The starting design was a 71-residue minibinder that lay with two helices against its target, a GIY-YIG domain-containing protein from Pseudomonadota. Nothing was tested at the bench: all structures and binding effects here are computed.

Target sequence: MKISAAQGGFVYIMASDRNGTLYVGVTSNLPQRVAQHREELLDGFTKKYAVHLLVYFEACPDMESAIQREKALKKWRREWKLKLIEEKNPYWRDLYNDLFE

Starting binder: PPLNLTYKQIRKLAALYATRLFKAEIARIGPGNADDDDRFQIYGDFYDKHLDAIMADPDAAVNEADLEKIQ

Computed backbone of the complex, before any changes:
Amino acid sequence: MKISAAQGGFVYIMASDRNGTLYVGVTSNLPQRVAQHREELLDGFTKKYAVHLLVYFEACPDMESAIQREKALKKWRREWKLKLIEEKNPYWRDLYNDLFE
Amino acid sequence: PPLNLTYKQIRKLAALYATRLFKAEIARIGPGNADDDDRFQIYGDFYDKHLDAIMADPDAAVNEADLEKIQ
Repeated sequence: MKISAAQGGFVYIMASDRNGTLYVGVTSNLPQRVAQHREELLDGFTKKYAVHLLVYFEACPDMESAIQREKALKKWRREWKLKLIEEKNPYWRDLYNDLFE
Repeated sequence: PPLNLTYKQIRKLAALYATRLFKAEIARIGPGNADDDDRFQIYGDFYDKHLDAIMADPDAAVNEADLEKIQ
């Protein structure tokens, strides 16, 4: 299978903990963006709103598709997002290391 | 001269700007009108937006006066 050179996008969900608060985001560079969320800053305010667990992601064909998907997920009820997460990640594993396989 | 920021500086500037915008947004909508999920989403959106902007064009996205504030 040949890897295309197309500009892709990713929609992802970060969590503060298992079944914790959720952050839905979009990026063209998922490993870098998740690392930016995982790394602690010394500022106590920024630490308060840190989300460290990558609990869901999906690849989209381009950034415009990813942005539209992200906007849709942001409007979902929390319970719908939980079901989406648990379909593929029932134990809420941190998926960060999976990005490097 | 063009700004040449380290990865750590980019994150600190993004956090600085996200914090400013977050506080203004919470004040605008009323603190009692945003729950924890709202607050995490609002802050994360500002943080991600500023990371993207600073990485794409630091000269346009960064006020040089703020460099002293992240030492």

Helix 2 made most of the contacts. At one end, binder Asp37 formed a salt bridge with target Arg78. In the middle, binder Gln41 and Asp45 met target Tyr23 and Lys74, and at the far end binder Asp48 and Asp52 paired with target Arg33. Helix 1 ran alongside, touching the target from Gln36 to Tyr49. Each step edited the binder, beginning from the running best.

Step 1 changed Lys23 to Asp in helix 1 and Phe40 to Ala in helix 2, and predicted affinity increased greatly. Lys23 had rested on target Phe45, whereas Asp made no lasting contact. Phe40 had pressed against target Thr21, Tyr49 and Val51, while Ala kept only Tyr49. Among other shifts, binder Asp37 gained a hydrogen bond to the backbone of target Leu22. Removing the ring may have let helix 2 settle closer, though the two effects cannot be separated. Both edits were carried forward.

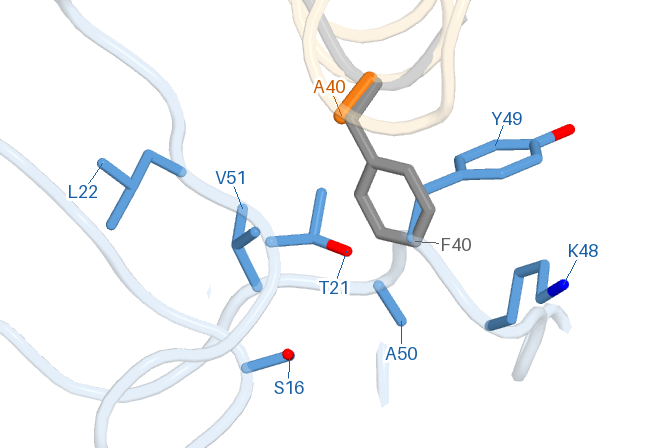
Phe40 to Ala, with the old side chain gray, the new one orange, and target residues including Thr21, Tyr49 and Val51 blue. Each close-up shows one of several predicted models, with close polar atoms joined by dashes; the description keeps to bonds found in a majority of the models.

In step 2, Ala15 to Glu and Asp37 to Tyr were strongly disfavored by the calculation. Position 15, in helix 1, stayed against target Phe45, now placing a charge beside that ring. Tyr37 lay against target Thr21 and Arg78 but lost both the salt bridge and the backbone hydrogen bond. Either change could have been costly, and neither was kept.

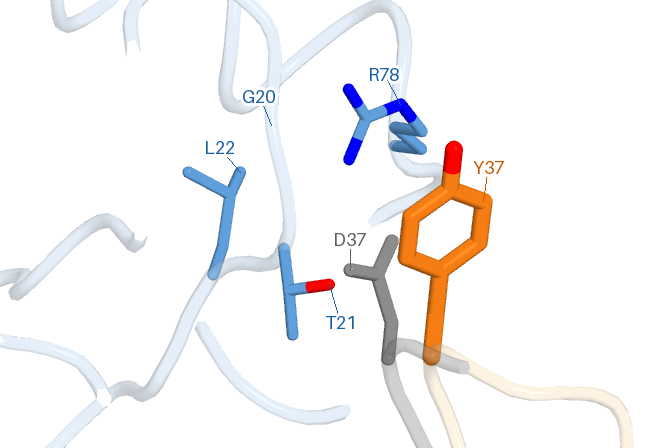
Asp37 to Tyr beside target Thr21, Leu22 and Arg78.

Step 3 paired Asp36 to Pro with Gln41 to Val, both in helix 2, and underperformed badly in silico. Asp36 had formed a salt bridge with target Lys48. Gln41 had fitted among target Tyr23, Val24 and Lys74, hydrogen bonding to the Val24 backbone. The variant could not be placed reliably, so its contacts are unknown. Proline can disturb a helix, however, and valine has no side-chain amide to make that bond.

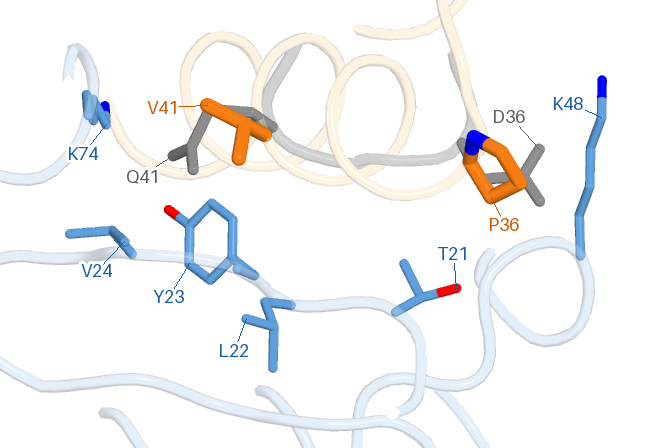
Gln41 to Val and Asp36 to Pro, with target Tyr23, Val24, Lys48 and Lys74.

Phe22 to Val and Asp45 to Tyr came in step 4, and predicted affinity decreased sharply. In helix 1, Val22 met target Tyr49, which Phe had only grazed. Asp45 had hydrogen bonded to target Tyr23 and paired with target Lys74, while its replacement merely brushed Tyr23. Those polar links were probably worth more than any relief from moving a negative charge away from target Glu70.

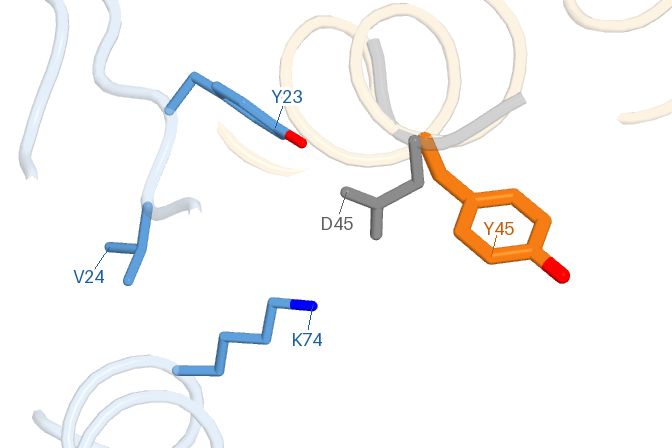
Asp45 to Tyr near target Tyr23, Val24 and Lys74.

Step 5, Gly44 to Met with Leu51 to Phe, was predicted to be harmless but no real help. Met44 reached from helix 2 to target Tyr23 and His37, where glycine had made almost no contact, and Phe51 leaned on target Gln36 as leucine had. Meanwhile binder residues 40, 41 and 43 each lost some packing, perhaps cancelling the gain. The running best stayed as it was.

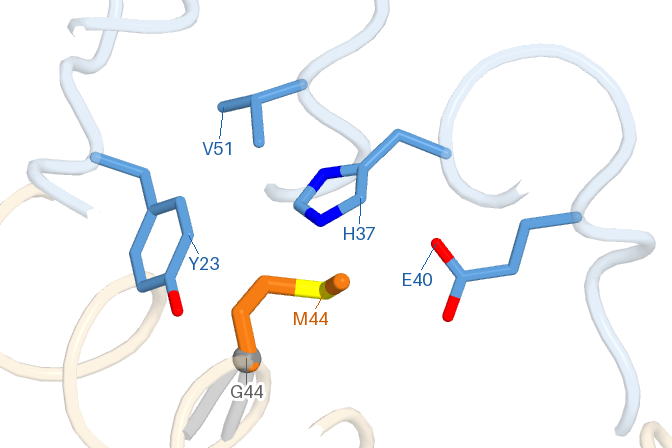
Gly44 to Met with target Tyr23, His37, Glu40 and Val51.

The calculation heavily disfavored step 6, Gln41 to Tyr with Asp52 to Glu. No dependable binding arrangement emerged. Asp52 had paired with target Arg33, and Glu at least preserves that charge. The likelier culprit was the bulky ring at 41, where a slender amide had reached the target backbone, although neither edit was tried alone.

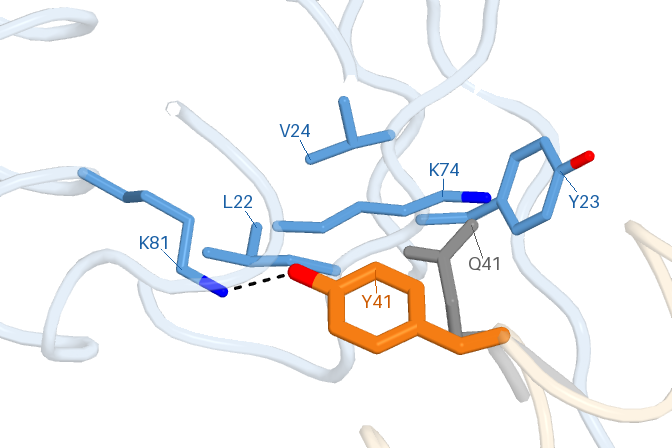
Gln41 to Tyr among target Leu22, Tyr23, Val24 and Lys74.

Step 7 combined Gln41 to Tyr with Asp45 to Tyr and was predicted to be very harmful. Again the binder's position was uncertain. The original residues, one helical turn apart, had both engaged target Tyr23 and Lys74. Two large rings probably could not reproduce the close polar fit of an amide and a carboxylate.

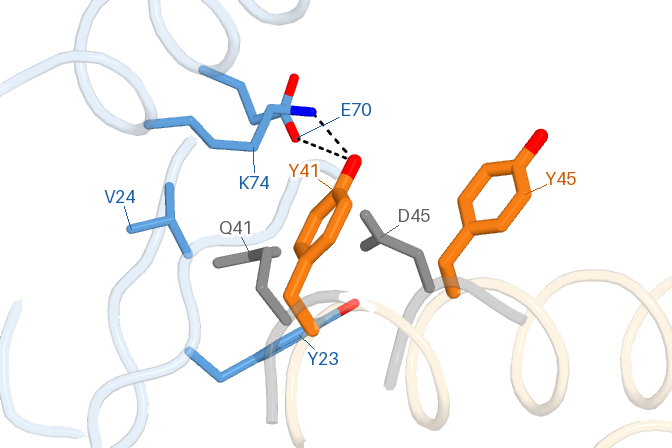
Gln41 to Tyr and Asp45 to Tyr, with target Tyr23, Val24, Glu70 and Lys74.

With Asp37 to Phe and Gln41 to Trp in step 8, predicted affinity fell steeply. There was no trustworthy complex from which to read new contacts. The old side chains had hydrogen bonded to the backbone of a target strand, at Leu22 and Val24, so the pair plausibly removed both attachments along with the salt bridge to target Arg78.

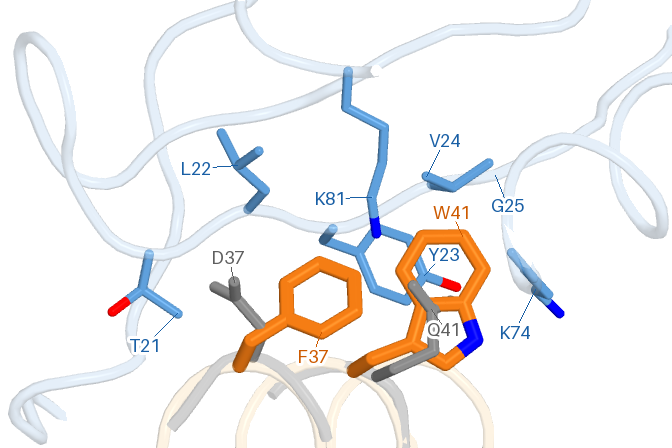
Gln41 to Trp and Asp37 to Phe, laid onto the earlier design's pose beside target Thr21, Leu22, Val24 and Lys74.

Step 9 changed Arg11 to Tyr and Asp37 to Ser, and the variant underperformed in silico. On helix 1, a salt bridge from Arg11 to target Asp43 gave way to ring packing against target Glu39. Ser37 only skimmed target Thr21, Leu22 and Arg78. Serine is polar, but it appears too short, as well as lacking the charge, to do aspartate's job.

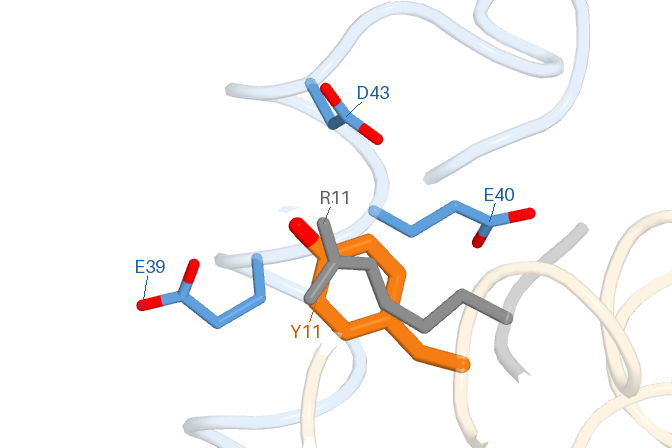
Arg11 to Tyr facing target Glu39, Glu40 and Asp43.

Tyr43 to Arg and Tyr47 to Ala, in step 10, were predicted to be harmful. Both helix 2 tyrosines had lain against target Glu40, and Tyr43 also against target Tyr49. Arg43 contacted target Phe45 instead, and Ala47 scarcely reached Glu40. That target carboxylate also ended up near binder Asp48, so lost packing and charge repulsion may both have contributed.

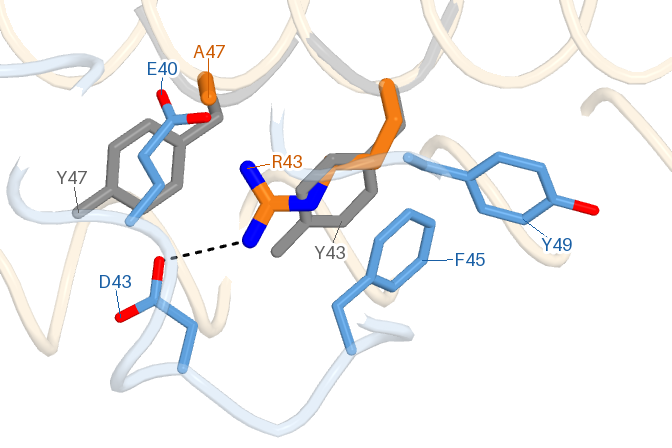
Tyr43 to Arg and Tyr47 to Ala, with target Glu40, Phe45 and Tyr49.

In step 11, Pro31 to Ala and Gln41 to Asn decreased predicted affinity. Position 31 sits in a loop and made no regular target contact either way. Asn41 hydrogen bonded to the backbone of both target Leu22 and Val24, but no longer packed against Val24, and binder Ala40 drew away from target Tyr49. The extra bond may not have repaid the shorter reach, or losing proline may have loosened the loop.

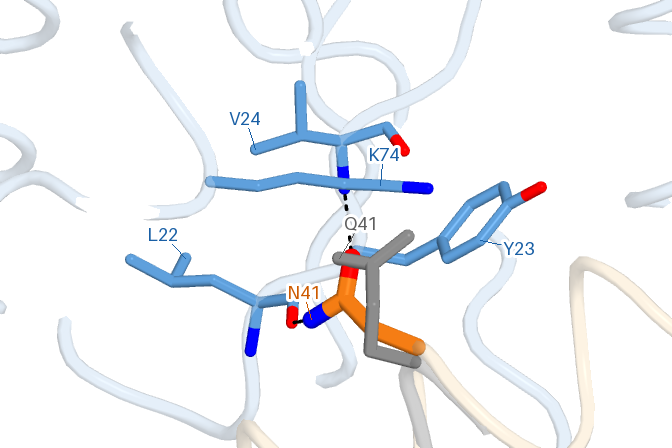
Gln41 to Asn alongside target Leu22, Tyr23, Val24 and Lys74.

Step 12 changed Tyr7 to Lys and Tyr43 to Phe, and it outperformed the running best in silico. Tyr7, in helix 1, had only glanced off target Gln36 and Glu39, and Lys found no stable partner. Without its hydroxyl, the ring at 43 shifted from target Glu40 and Tyr49 to Thr46, whose methyl group could suit a nonpolar neighbor. These small changes do not clearly explain the gain. Both edits were carried forward.

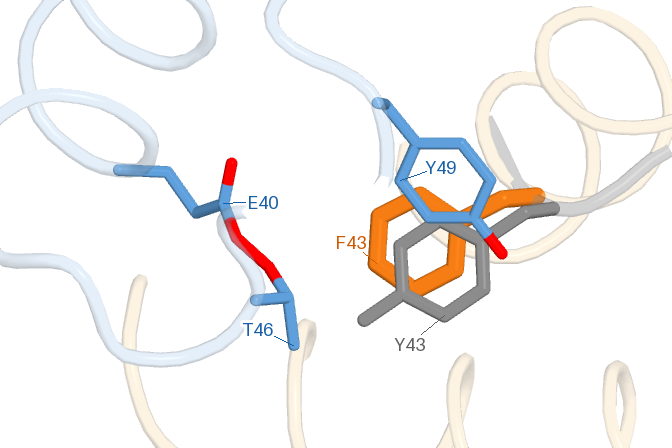
Tyr43 to Phe with target Glu40, Thr46 and Tyr49.

Step 13, Phe22 to Val with Ala40 to Tyr, was disfavored by the calculation by a wide margin. Val22 lost the contact that Phe now made with target Tyr49. Tyr40 pushed against target Thr21, Tyr23, Tyr49 and Val51, which alanine had touched only lightly. Together with step 1, this suggests that a ring at 40 crowds the site, although Val22 had now appeared in two poor variants and may share the blame.

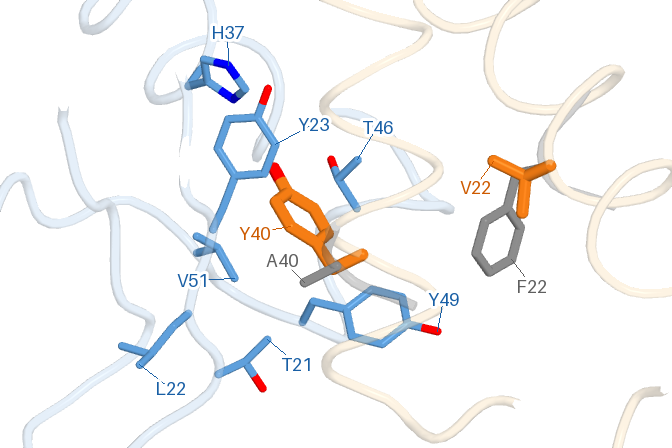
Ala40 to Tyr and Phe22 to Val, near target Thr21, Tyr23, Tyr49 and Val51.

Lys7 to Tyr and Asp48 to Phe made up step 14, which was predicted to be helpful. The restored Tyr7 lay against target Glu39 and hydrogen bonded to it, while binder Arg11 lost its contacts there. Asp48 had hydrogen bonded to target Tyr12, Tyr23 and His37 and paired with target Arg33. Phe gave all that up to lie across target Arg33, Gln36 and His37. Burying a carboxylate means stripping away its water, so a ring may have been the better bargain, though Tyr7 could also have contributed. This became the running best.

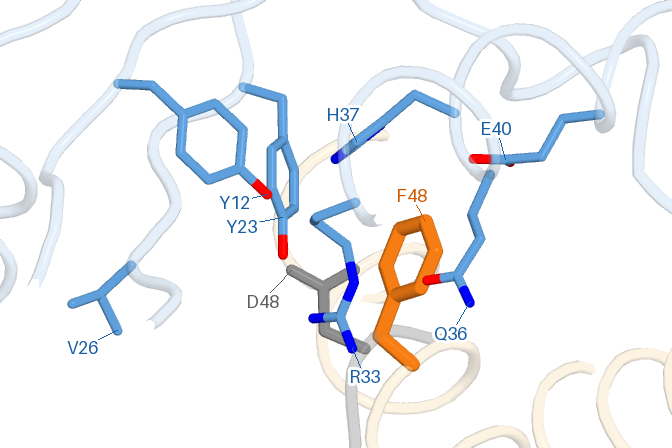
Asp48 to Phe amid target Tyr12, Tyr23, Arg33, Gln36 and His37.

Step 15 tried Phe22 to Trp and Asp36 to Asn, leaving predicted affinity about level. Trp22 kept the contact with target Tyr49 and extended to target Phe45, while position 36 just brushed target Thr21 with or without its charge. Both positions seem to have some latitude, but the edits were not kept.

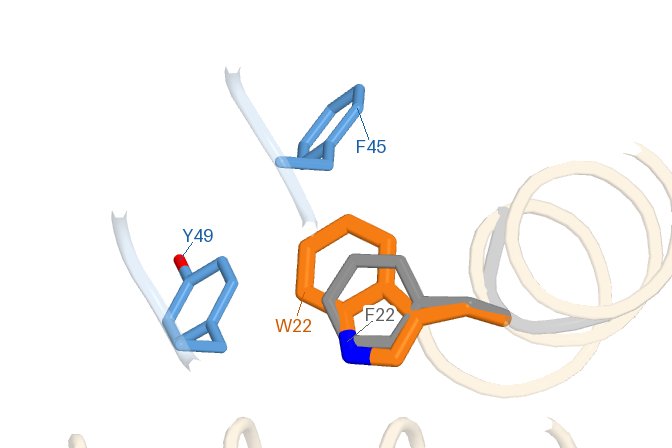
Phe22 to Trp beside target Phe45 and Tyr49.

In step 16, Asp37 to Glu with Gln41 to Phe underperformed severely in silico. Glu37 held the salt bridge to target Arg78 but lost the bond to the target Leu22 backbone. Phe41 retained only its contact with target Lys74, and binder Asp45 lost its links to target Tyr23 and Lys74. The disruption seems to have spread through the whole polar cluster.

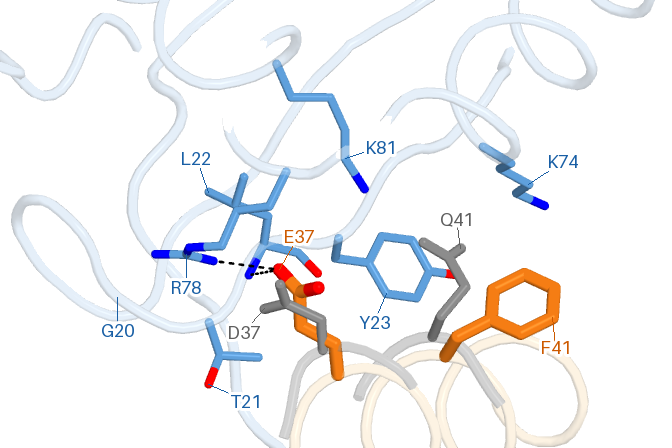
Asp37 to Glu and Gln41 to Phe, with target Leu22, Tyr23, Lys74 and Arg78.

Step 17, Ala34 to Val with Phe43 to Tyr, was roughly neutral in the calculation and was not adopted. Loop position 34 had no persistent target contact in either form. Tyr43 stayed on target Thr46 but lost the contact Phe had by then with target Tyr49. Either ring seems acceptable, which cautions against crediting step 12 to the missing hydroxyl alone.

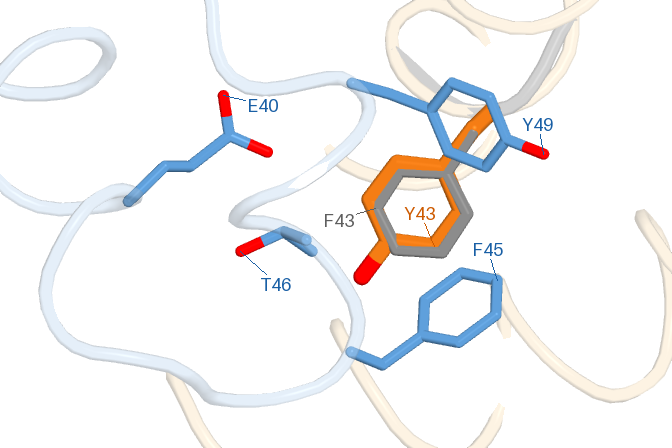
Phe43 to Tyr with target Glu40, Phe45, Thr46 and Tyr49.

The best design overall came from step 14: PPLNLTYKQIRKLAALYATRLFDAEIARIGPGNADDDDRAQIFGDFYFKHLDAIMADPDAAVNEADLEKIQ

It differed from the start by Lys23 to Asp, Phe40 to Ala, Tyr43 to Phe and Asp48 to Phe. It far outperformed the starting design in silico, and its interface was modelled with confidence.

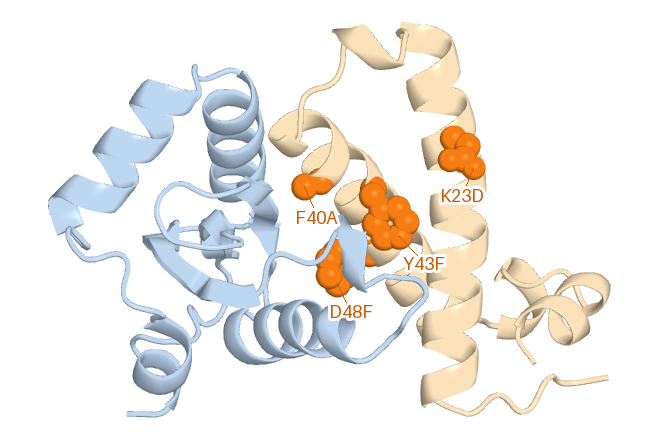
The final complex, with the target pale blue, the binder pale orange and the side chains that differ from the start as orange spheres.

Against this target, the predictions favor a precise polar cluster on helix 2. Binder Asp37 takes the backbone of target Leu22 and the charge of target Arg78, binder Gln41 reaches the backbone of target Val24, and binder Asp45 joins target Tyr23 and Lys74. Every variant that altered one of these fared worse, even with similar side chains, though always with a second edit present. Next to them, a small residue at binder position 40 appears preferable.

Around that cluster, the predictions favor aromatic packing: binder Phe or Tyr at 43 on target Thr46, Tyr at 47 on target Glu40, Phe at 48 across target Arg33, Gln36 and His37, and Phe or Trp at 22 on target Tyr49. At the edges, the best design paired binder Tyr7 with target Glu39 and binder Asp52 with target Arg33. The calculations argue against rings at binder positions 37, 40, 41 and 45, and against stripping the rings from 22, 43 and 47.